# Substitutions in a minibinder against a BLUF domain-containing protein

A tryptophan on a loop marked one edge of the site on the target, a BLUF domain-containing protein from Rhodospirillales. Beyond it, strands and helices formed a hydrophobic surface bordered by charged side chains.

Target sequence: MNSDLYCLIYTSSAWNDMQAEDIRALASRSSANNKSKNISGVLLYHDRTFFQILEGPESNVLALYDLIQRDRRHYGAFALYDGVIQRRNFSNWGMAVTDISAFAQDDADLFRSLVDAGPQLGTQSAMTSRIERLISSFRKAVGAEDE

Starting minibinder, 67 residues: DPSLRRYLATGRRRDGSTITAEITLDVEADTIAEARLLADGDPLSDEDRQVVKNAARRTLFSWVWNQ

A model of the two together, with the target as the first chain:
């Protein structure tokens, strides 16, 4: 078979704080670029920490990750997971990008806003639940440490 | 305390050098209880504090994912 559906989950660090406008600009560019390559997922940011999930054709996801690792504006890319998946966890939005500090709602509302409006909405997987736990742990970690 | 787990983690500075930190996780709360640079003497720079913080976050996320 030609392309398998692939998932890559990684975290990395920003060299400098990003302002809300910078995050919004990044979100716009990433969403358009990733949509054209059938890449969906999410990029979360807080306090110089990036957390990203990429889903799409394996060659496109790996090529994007290679470019990301070479981007000198951040460092320390560390893969939490990479592998073939059976179904997308996020809809065909291209890429949703958010600064987690901009969402005051609970984790379920955030996760629902990121995955809503796709063919996978009515089908949950074990991997979807693990991703939700990761997003929840990210929000808890940045909230607790800052205070 | 059975809720605490300790890990060694490395982080990288901008100049390419590495540091080692001791990360204590609270595995019942899924949070970072403590993160400490294993280094001699000097006060932590702002960069080193951030590198330790990022190493702690990476350690937590890896632990959560592998449950």
């Amino acid at each position: 078979m030609n392309s398998d559906l692939y998932c890559l989950i990684y975290t990395s660090s920003a060299w400098n704080d990003m302002q809300a406008e910078d995050i919004r600009a990044l979100a716009s560019r990433s969403s358009a670029n990733n949509k054209s390559k059938n890449i969906s997922g999410v990029l979360l940011y807080h306090d110089r920490t990036f957390f990203q999930i990429l889903e799409g054709p394996e060659s496109n996801v790996l090529a994007l990750y290679d470019l990301i690792q070479r981007d000198r504006r951040h460092y320390g890319a560390f893969a939490l997971y990479d592998g073939v998946i059976q179904r997308r966890n996020f809809s065909n939005w291209g890429m949703a990008v958010t600064d987690i500090s901009a969402f005051a709602q609970d984790d379920a509302d955030l996760f629902r806003s990121l995955v809503d409006a796709g063919p996978q909405l009515g089908t949950q997987s074990a991997m979807t639940s693990r991703i939700e736990r990761l997003i929840s742990s990210f929000r808890k970690a940045v909230g607790a440490e800052d205070e | 305390d059975p809720s605490l787990r300790r890990y060694l983690a490395t982080g990288r500075r901008r100049d390419g050098s590495t540091i080692t930190a001791e990360i204590t996780l609270d595995v019942e709360a899924d949070t970072i209880a403590e993160a400490r640079l294993l280094a001699d003497g000097d006060p932590l720079s702002d960069e080193d504090r951030q590198v330790v913080k990022n190493a702690a976050r990476r350690t937590l996320f890896s632990w959560v994912w592998n449950q």

All structures and effects on binding were computed, not measured.

The binder's helix supplied most of the starting interface. Its Phe61, Val64 and Trp65 gathered around target Leu134, while its Lys53 and Arg57 formed salt bridges with target Asp47. Outside the helix, binder Arg14 lay against the loop tryptophan, target Trp15. Each variant was made from the running best, initially this design.

## Alanine 29 to valine

Valine at position 29 scored level with the start and was not kept. The alanine had grazed target Lys140, whereas the valine made a backbone hydrogen bond to it. Neither this nor new contacts elsewhere with target Tyr75 and Ala141 brought a predicted benefit.

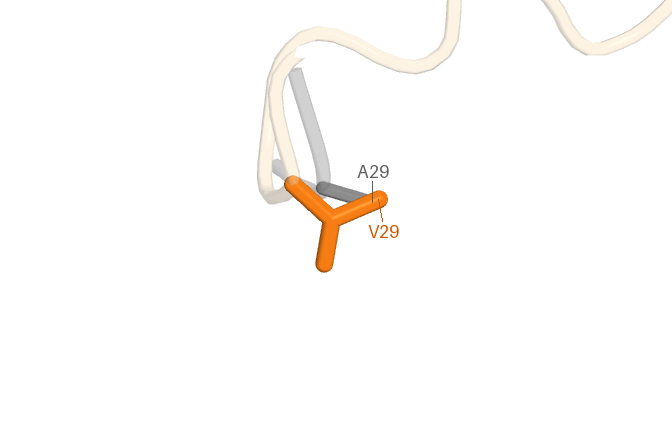
Alanine 29 to valine, with the old side chain gray and the new one orange; target residues, blue in close-ups, are too distant to appear here. Here and below, any dashes link polar atoms that lie close in one sampled model; a bond that most other predictions lack is treated as absent in the text.

## Arginine 14 to tyrosine

With tyrosine at position 14, the design scored far below the start. The arginine had rested on target Trp15, as guanidinium groups often do on aromatic rings. The variant could not be placed reliably on the target, so the value of that pairing remained an inference.

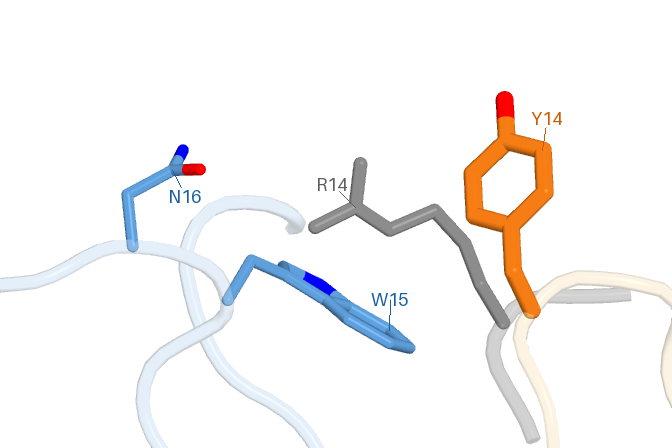
Arginine 14 to tyrosine, overlaid on the earlier pose beside target Trp15 and Asn16.

## Lysine 53 to arginine, arginine 57 to lysine, serine 62 to phenylalanine

Swapping the two basic residues and adding Phe62 made the modelled interface deteriorate. Both positions lost their salt bridges to target Asp47, and binder Arg53 approached the like charge of target Arg48. Binder Lys57 still held target Thr49 and Glu145, and the phenylalanine met target Phe78. The disrupted charge pairing was a plausible cause, though no substitution was isolated.

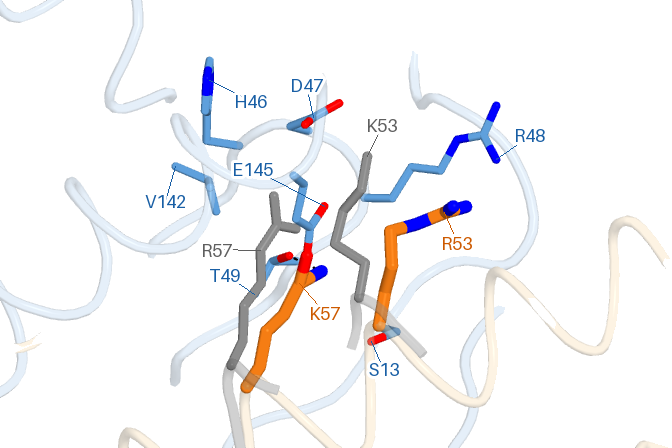
Arginine 57 to lysine and lysine 53 to arginine, near target Asp47, Arg48, Thr49 and Glu145.

## Phenylalanine 61 to leucine

Leucine at position 61 came out ahead in the prediction and gave a new running best. This helix position kept its contacts with target Leu80, Leu134 and Phe138, gave up the polar Thr11 and Ser137, and reached Phe51. The smaller, branched side chain probably fitted the hydrophobic pocket better than a flat ring.

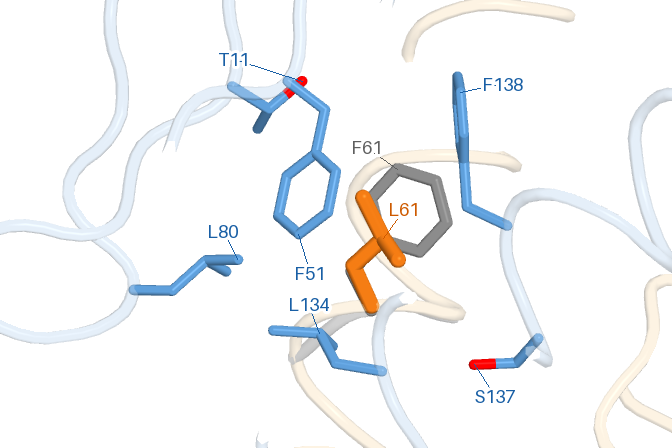
Phenylalanine 61 to leucine, among target Phe51, Leu80, Leu134 and Phe138.

## Serine 62 to alanine

Alanine at position 62 left the modelled interface much as it was, and serine stayed. Both side chains only brushed the target near Leu80, so the hydroxyl apparently contributed little.

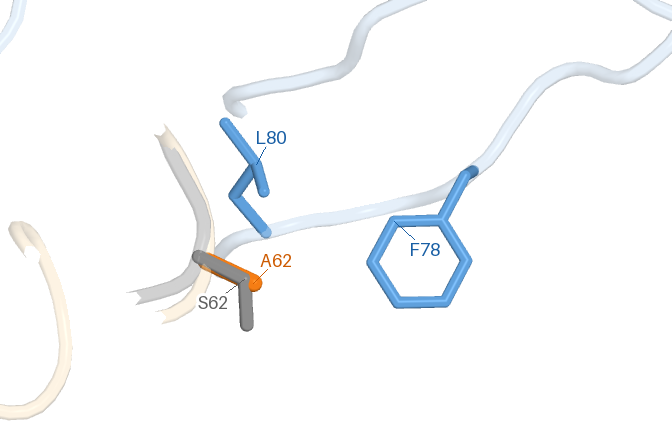
Serine 62 to alanine, beside target Phe78 and Leu80.

## Glutamine 50 to arginine

Arginine at helix position 50 was expected to hurt binding. The glutamine had hydrogen-bonded to the backbone of target Asp47 while lying against Arg48. Arginine traded that bond for a salt bridge to Asp47, but brought its charge close to Arg48, which may have outweighed the gain.

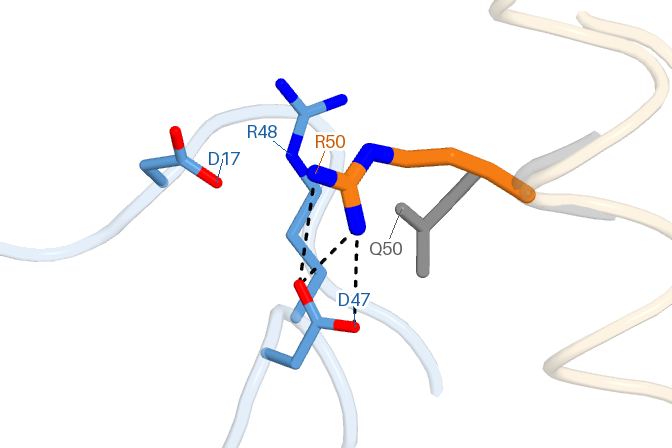
Glutamine 50 to arginine, near target Asp17, Asp47 and Arg48.

## Arginine 14 to lysine, aspartate 30 to serine, lysine 53 to glutamate

The variant carrying Lys14, Ser30 and Glu53 scored below the running best. Lysine still touched target Trp15 but lacked the hydrogen bond that arginine had by then made to its backbone. Serine gave up the salt bridge to target Arg133, and glutamate faced target Asp47 with a like charge. Any of these could have contributed.

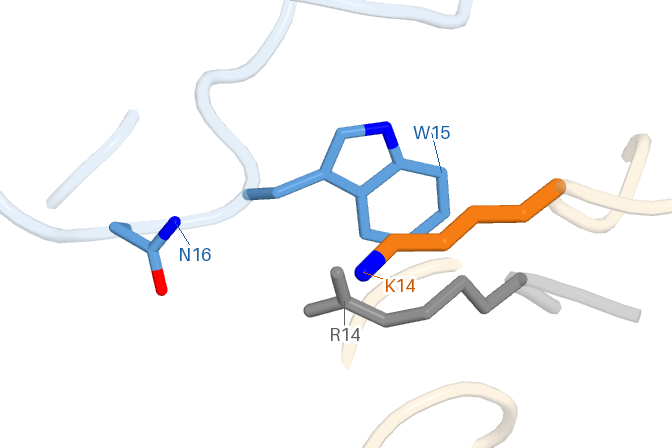
Arginine 14 to lysine, beside target Trp15 and Asn16.

## Aspartate 30 to glutamate, isoleucine 32 to serine, arginine 57 to tyrosine

Together, Glu30, Ser32 and Tyr57 came out behind in the prediction. The tyrosine lay against target Thr49, Phe138, Ala141 and Val142 and hydrogen-bonded to Glu145, but the arginine's salt bridges were gone. On the binder's third strand, glutamate did not preserve the bridge to target Arg133, and serine hardly reached target Ala141, where isoleucine had packed. The new ring contacts seemingly did not cover these losses.

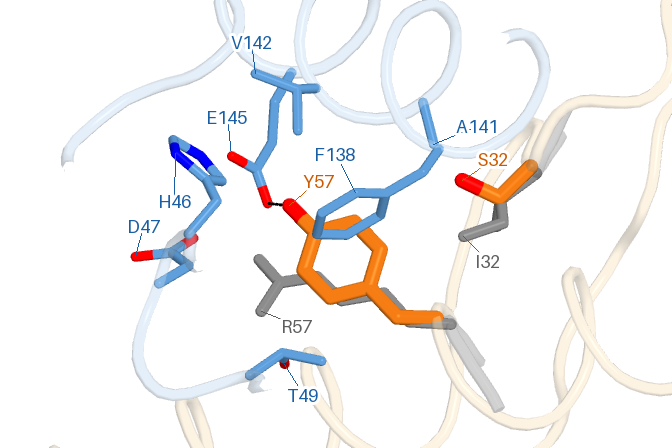
Arginine 57 to tyrosine and isoleucine 32 to serine, near target Thr49, Phe138, Ala141 and Glu145.

## Valine 27 to isoleucine

Isoleucine at position 27 made no appreciable difference to the prediction and was dropped. Neither side chain at this loop position made lasting contact with the target.

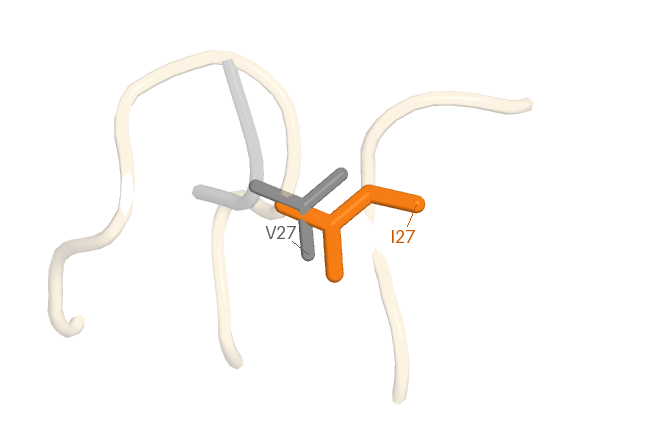
Valine 27 to isoleucine, with no target residue near enough to draw.

## Arginine 14 to glutamine, alanine 29 to proline, lysine 53 to leucine

Introducing Gln14, Pro29 and Leu53 put the design far behind in the prediction. It had no dependable pose from which to read new contacts. The substitutions removed the side chains paired with target Trp15 and Asp47, and proline may have strained its loop, but these effects could not be separated.

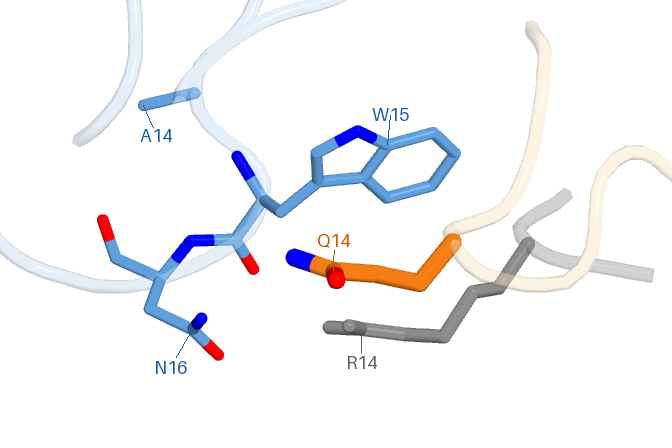
Arginine 14 to glutamine, overlaid on the earlier pose near target Ala14, Trp15 and Asn16.

## Arginine 13 to glutamate, arginine 58 to phenylalanine, leucine 60 to glutamine

The modelled interface deteriorated sharply with Glu13, Phe58 and Gln60. The phenylalanine kept arginine's contact with target Phe78 and exchanged Thr11 for Leu80. Glutamine only skimmed target Ser137, where leucine had packed, and glutamate made no stable contact. The whole binder shifted, losing its bond to the target's Trp15 backbone and its bridge to Arg133, so the damage appeared to spread beyond the substituted positions.

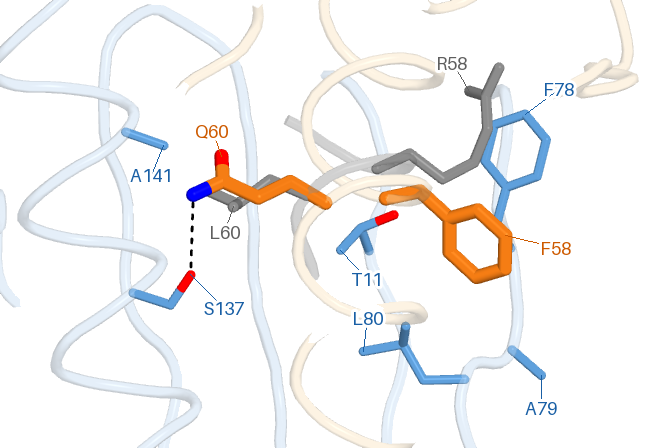
Arginine 58 to phenylalanine and leucine 60 to glutamine, near target Thr11, Phe78, Leu80 and Ser137.

## Arginine 13 to glutamine, arginine 14 to glutamate, aspartate 30 to methionine

The combination of Gln13, Glu14 and Met30 was expected to hurt. Position 13 stayed peripheral. Glutamate rested on target Trp15 without bonding to its backbone, and methionine could not form a salt bridge with target Arg133. Both interactions had also vanished in the variant with binder Lys14 and Ser30, which suggested a shared cause without proving one.

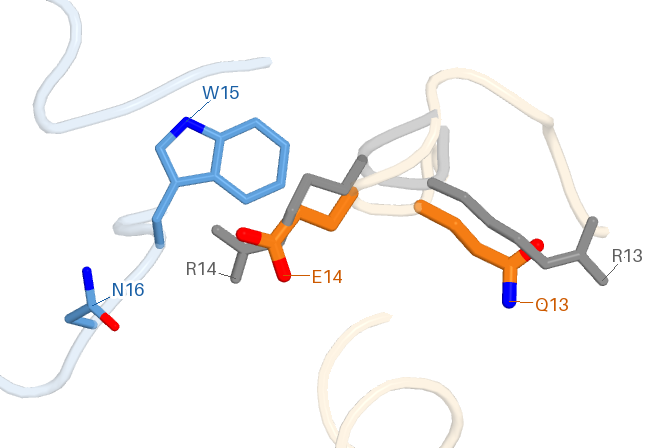
Arginine 14 to glutamate and arginine 13 to glutamine, beside target Trp15 and Asn16.

## Glutamine 50 to aspartate

Aspartate at position 50 scored below the running best. It gained a salt bridge to target Arg48 but lost the hydrogen bond to the Asp47 backbone, and binder Arg58 left target Thr11. Since both charges had now fared worse here, the neutral amide's reach and hydrogen bonding probably mattered more than an ion pair.

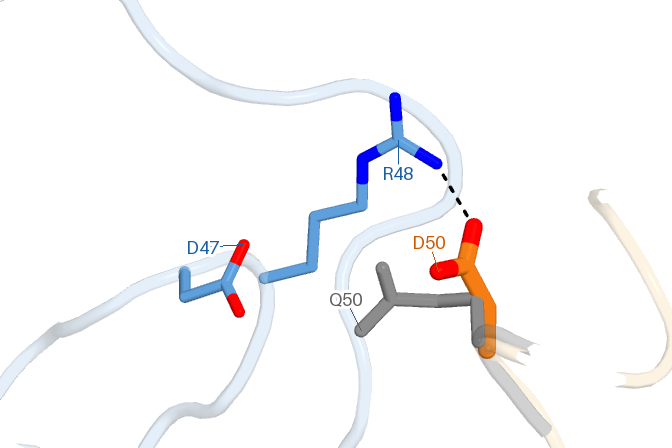
Glutamine 50 to aspartate, beside target Asp47 and Arg48.

## Arginine 58 to histidine

Histidine at position 58 scored about even with the running best and was not retained. It lay on target Thr11 and Ser12 instead of Thr11 and Phe78, while binder Trp65 took over from Leu61 in touching target Leu80. The exchanges seemed to balance.

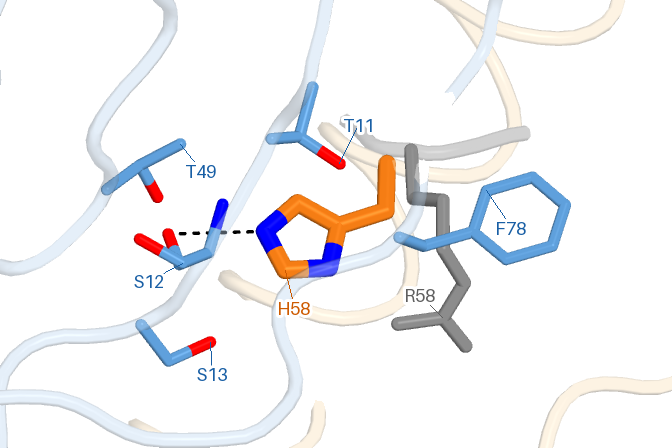
Arginine 58 to histidine, near target Thr11, Ser12 and Phe78.

## Arginine 14 to lysine, glutamine 50 to tyrosine, valine 64 to glycine

With Lys14, Tyr50 and Gly64, the design came out behind in the prediction. This time lysine kept the bond to the backbone of target Trp15, and tyrosine hydrogen-bonded to target Asp47. Glycine lost valine's packing against target Arg133 and Leu134 and may have loosened the helix. That made it a reasonable suspect, although binder Asp30 also lost its salt bridge.

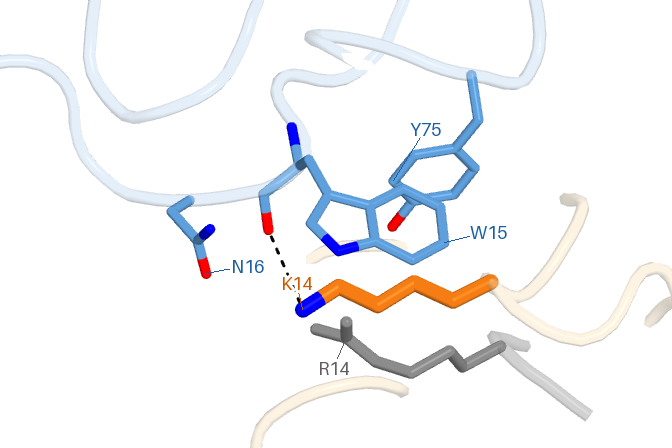
Arginine 14 to lysine, beside target Trp15, Asn16 and Tyr75.

## Threonine 20 to arginine, arginine 57 to histidine, leucine 60 to histidine

The modelled interface improved with Arg20, His57 and His60, and all three joined Leu61 in the running best. Binder His57 gave up arginine's salt bridges, settling against target Thr49, Phe138 and Ala141 with a hydrogen bond to Glu145. Binder His60 touched target Ser137 as leucine had, and position 20 remained off the interface.

Elsewhere, binder Arg12 reached target Phe78 and binder Arg14 reached target Tyr75, while the bridge to target Arg133 disappeared and so was evidently dispensable. A compact polar ring may have suited the partly hydrophobic, partly acidic surroundings of position 57. Tyrosine had made similar contacts in a variant that scored lower, however, and no single substitution could be credited.

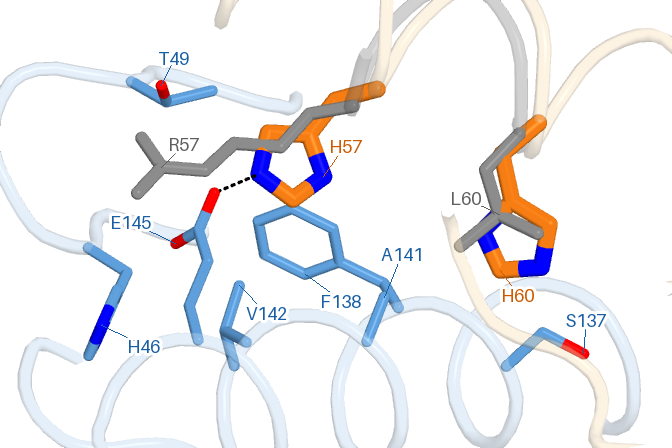
Arginine 57 to histidine and leucine 60 to histidine, near target Thr49, Ser137, Phe138, Ala141 and Glu145.

## Glutamine 50 to arginine, histidine 60 to phenylalanine, serine 62 to alanine

The variant with Arg50, Phe60 and Ala62 scored far below the new running best. Arginine lost glutamine's hydrogen bonds to target Ser13 and the Arg48 backbone, and although it paired with target Asp17, it again sat near the charge of Arg48. Phenylalanine spread over target Ser137, Phe138 and Ala141, while the binder's recent contacts from Arg12 to target Phe78 and from Arg14 to target Tyr75 were lost. Alanine had been neutral alone, which pointed tentatively to the other two.

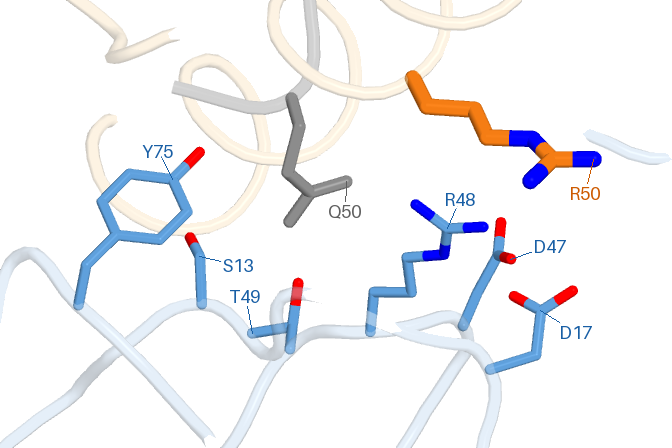
Glutamine 50 to arginine, near target Ser13, Asp17, Asp47 and Arg48.

## Histidine 60 to phenylalanine

Phenylalanine at position 60 alone was expected to hurt severely. Unlike histidine on target Ser137, it found no lasting contact. The binder moved, and its Arg12 lost target Phe78 while its Arg14 lost the bond to the target's Trp15 backbone. The larger, nonpolar ring may have been hard to accommodate, though the local contacts did not explain so large a drop.

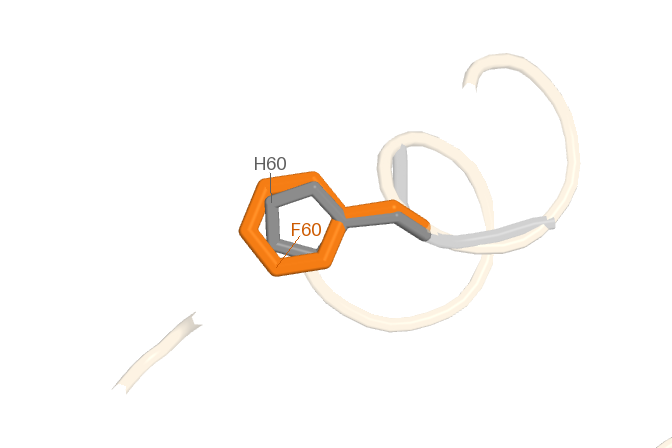
Histidine 60 to phenylalanine, with the old binder overlaid on the new pose and no target residue near enough to draw.

## The resulting design and what the target favored

The best design overall carried threonine 20 to arginine, arginine 57 to histidine, leucine 60 to histidine and phenylalanine 61 to leucine. It scored far above the start, and its interface was predicted with confidence.

Final sequence: DPSLRRYLATGRRRDGSTIRAEITLDVEADTIAEARLLADGDPLSDEDRQVVKNAAHRTHLSWVWNQ

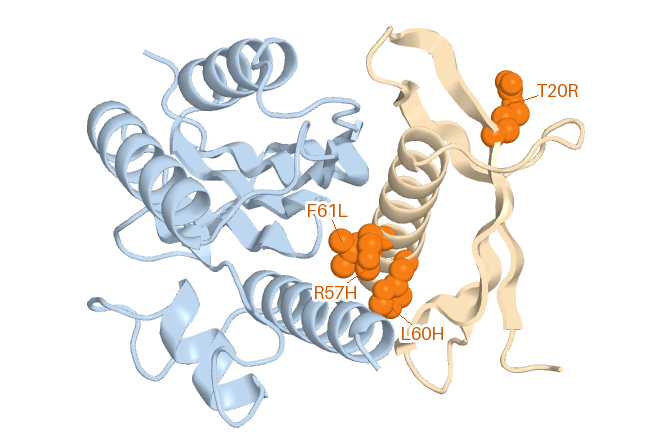
The final complex, with the target pale blue, the binder pale orange and side chains that differ from the start as orange spheres.

The predictions favored a binder helix presenting Leu61, Val64 and Trp65 to the hydrophobic surface around target Leu134. Leucine in place of phenylalanine at 61 was the only gain traced to a single substitution. Toward the polar end of the site, they favored a neutral glutamine at binder position 50 and, on evidence from combined substitutions only, a lysine at 53 facing target Asp47. Histidines at 57 and 60 suited the target's helical edge as part of a group. Outside the binder's helix, Arg14 against target Trp15 appeared worth preserving, since every variant that replaced it fell behind.

The predictions argued against either charge at binder position 50, tyrosine at 14, phenylalanine at 60 and, less certainly, glycine at 64. Modest changes at 27, 29, 58 and 62 were tolerated without benefit. Overall, they favored side chains that fitted their surroundings and preserved hydrogen bonds to the target's backbone over added bulk or new salt bridges.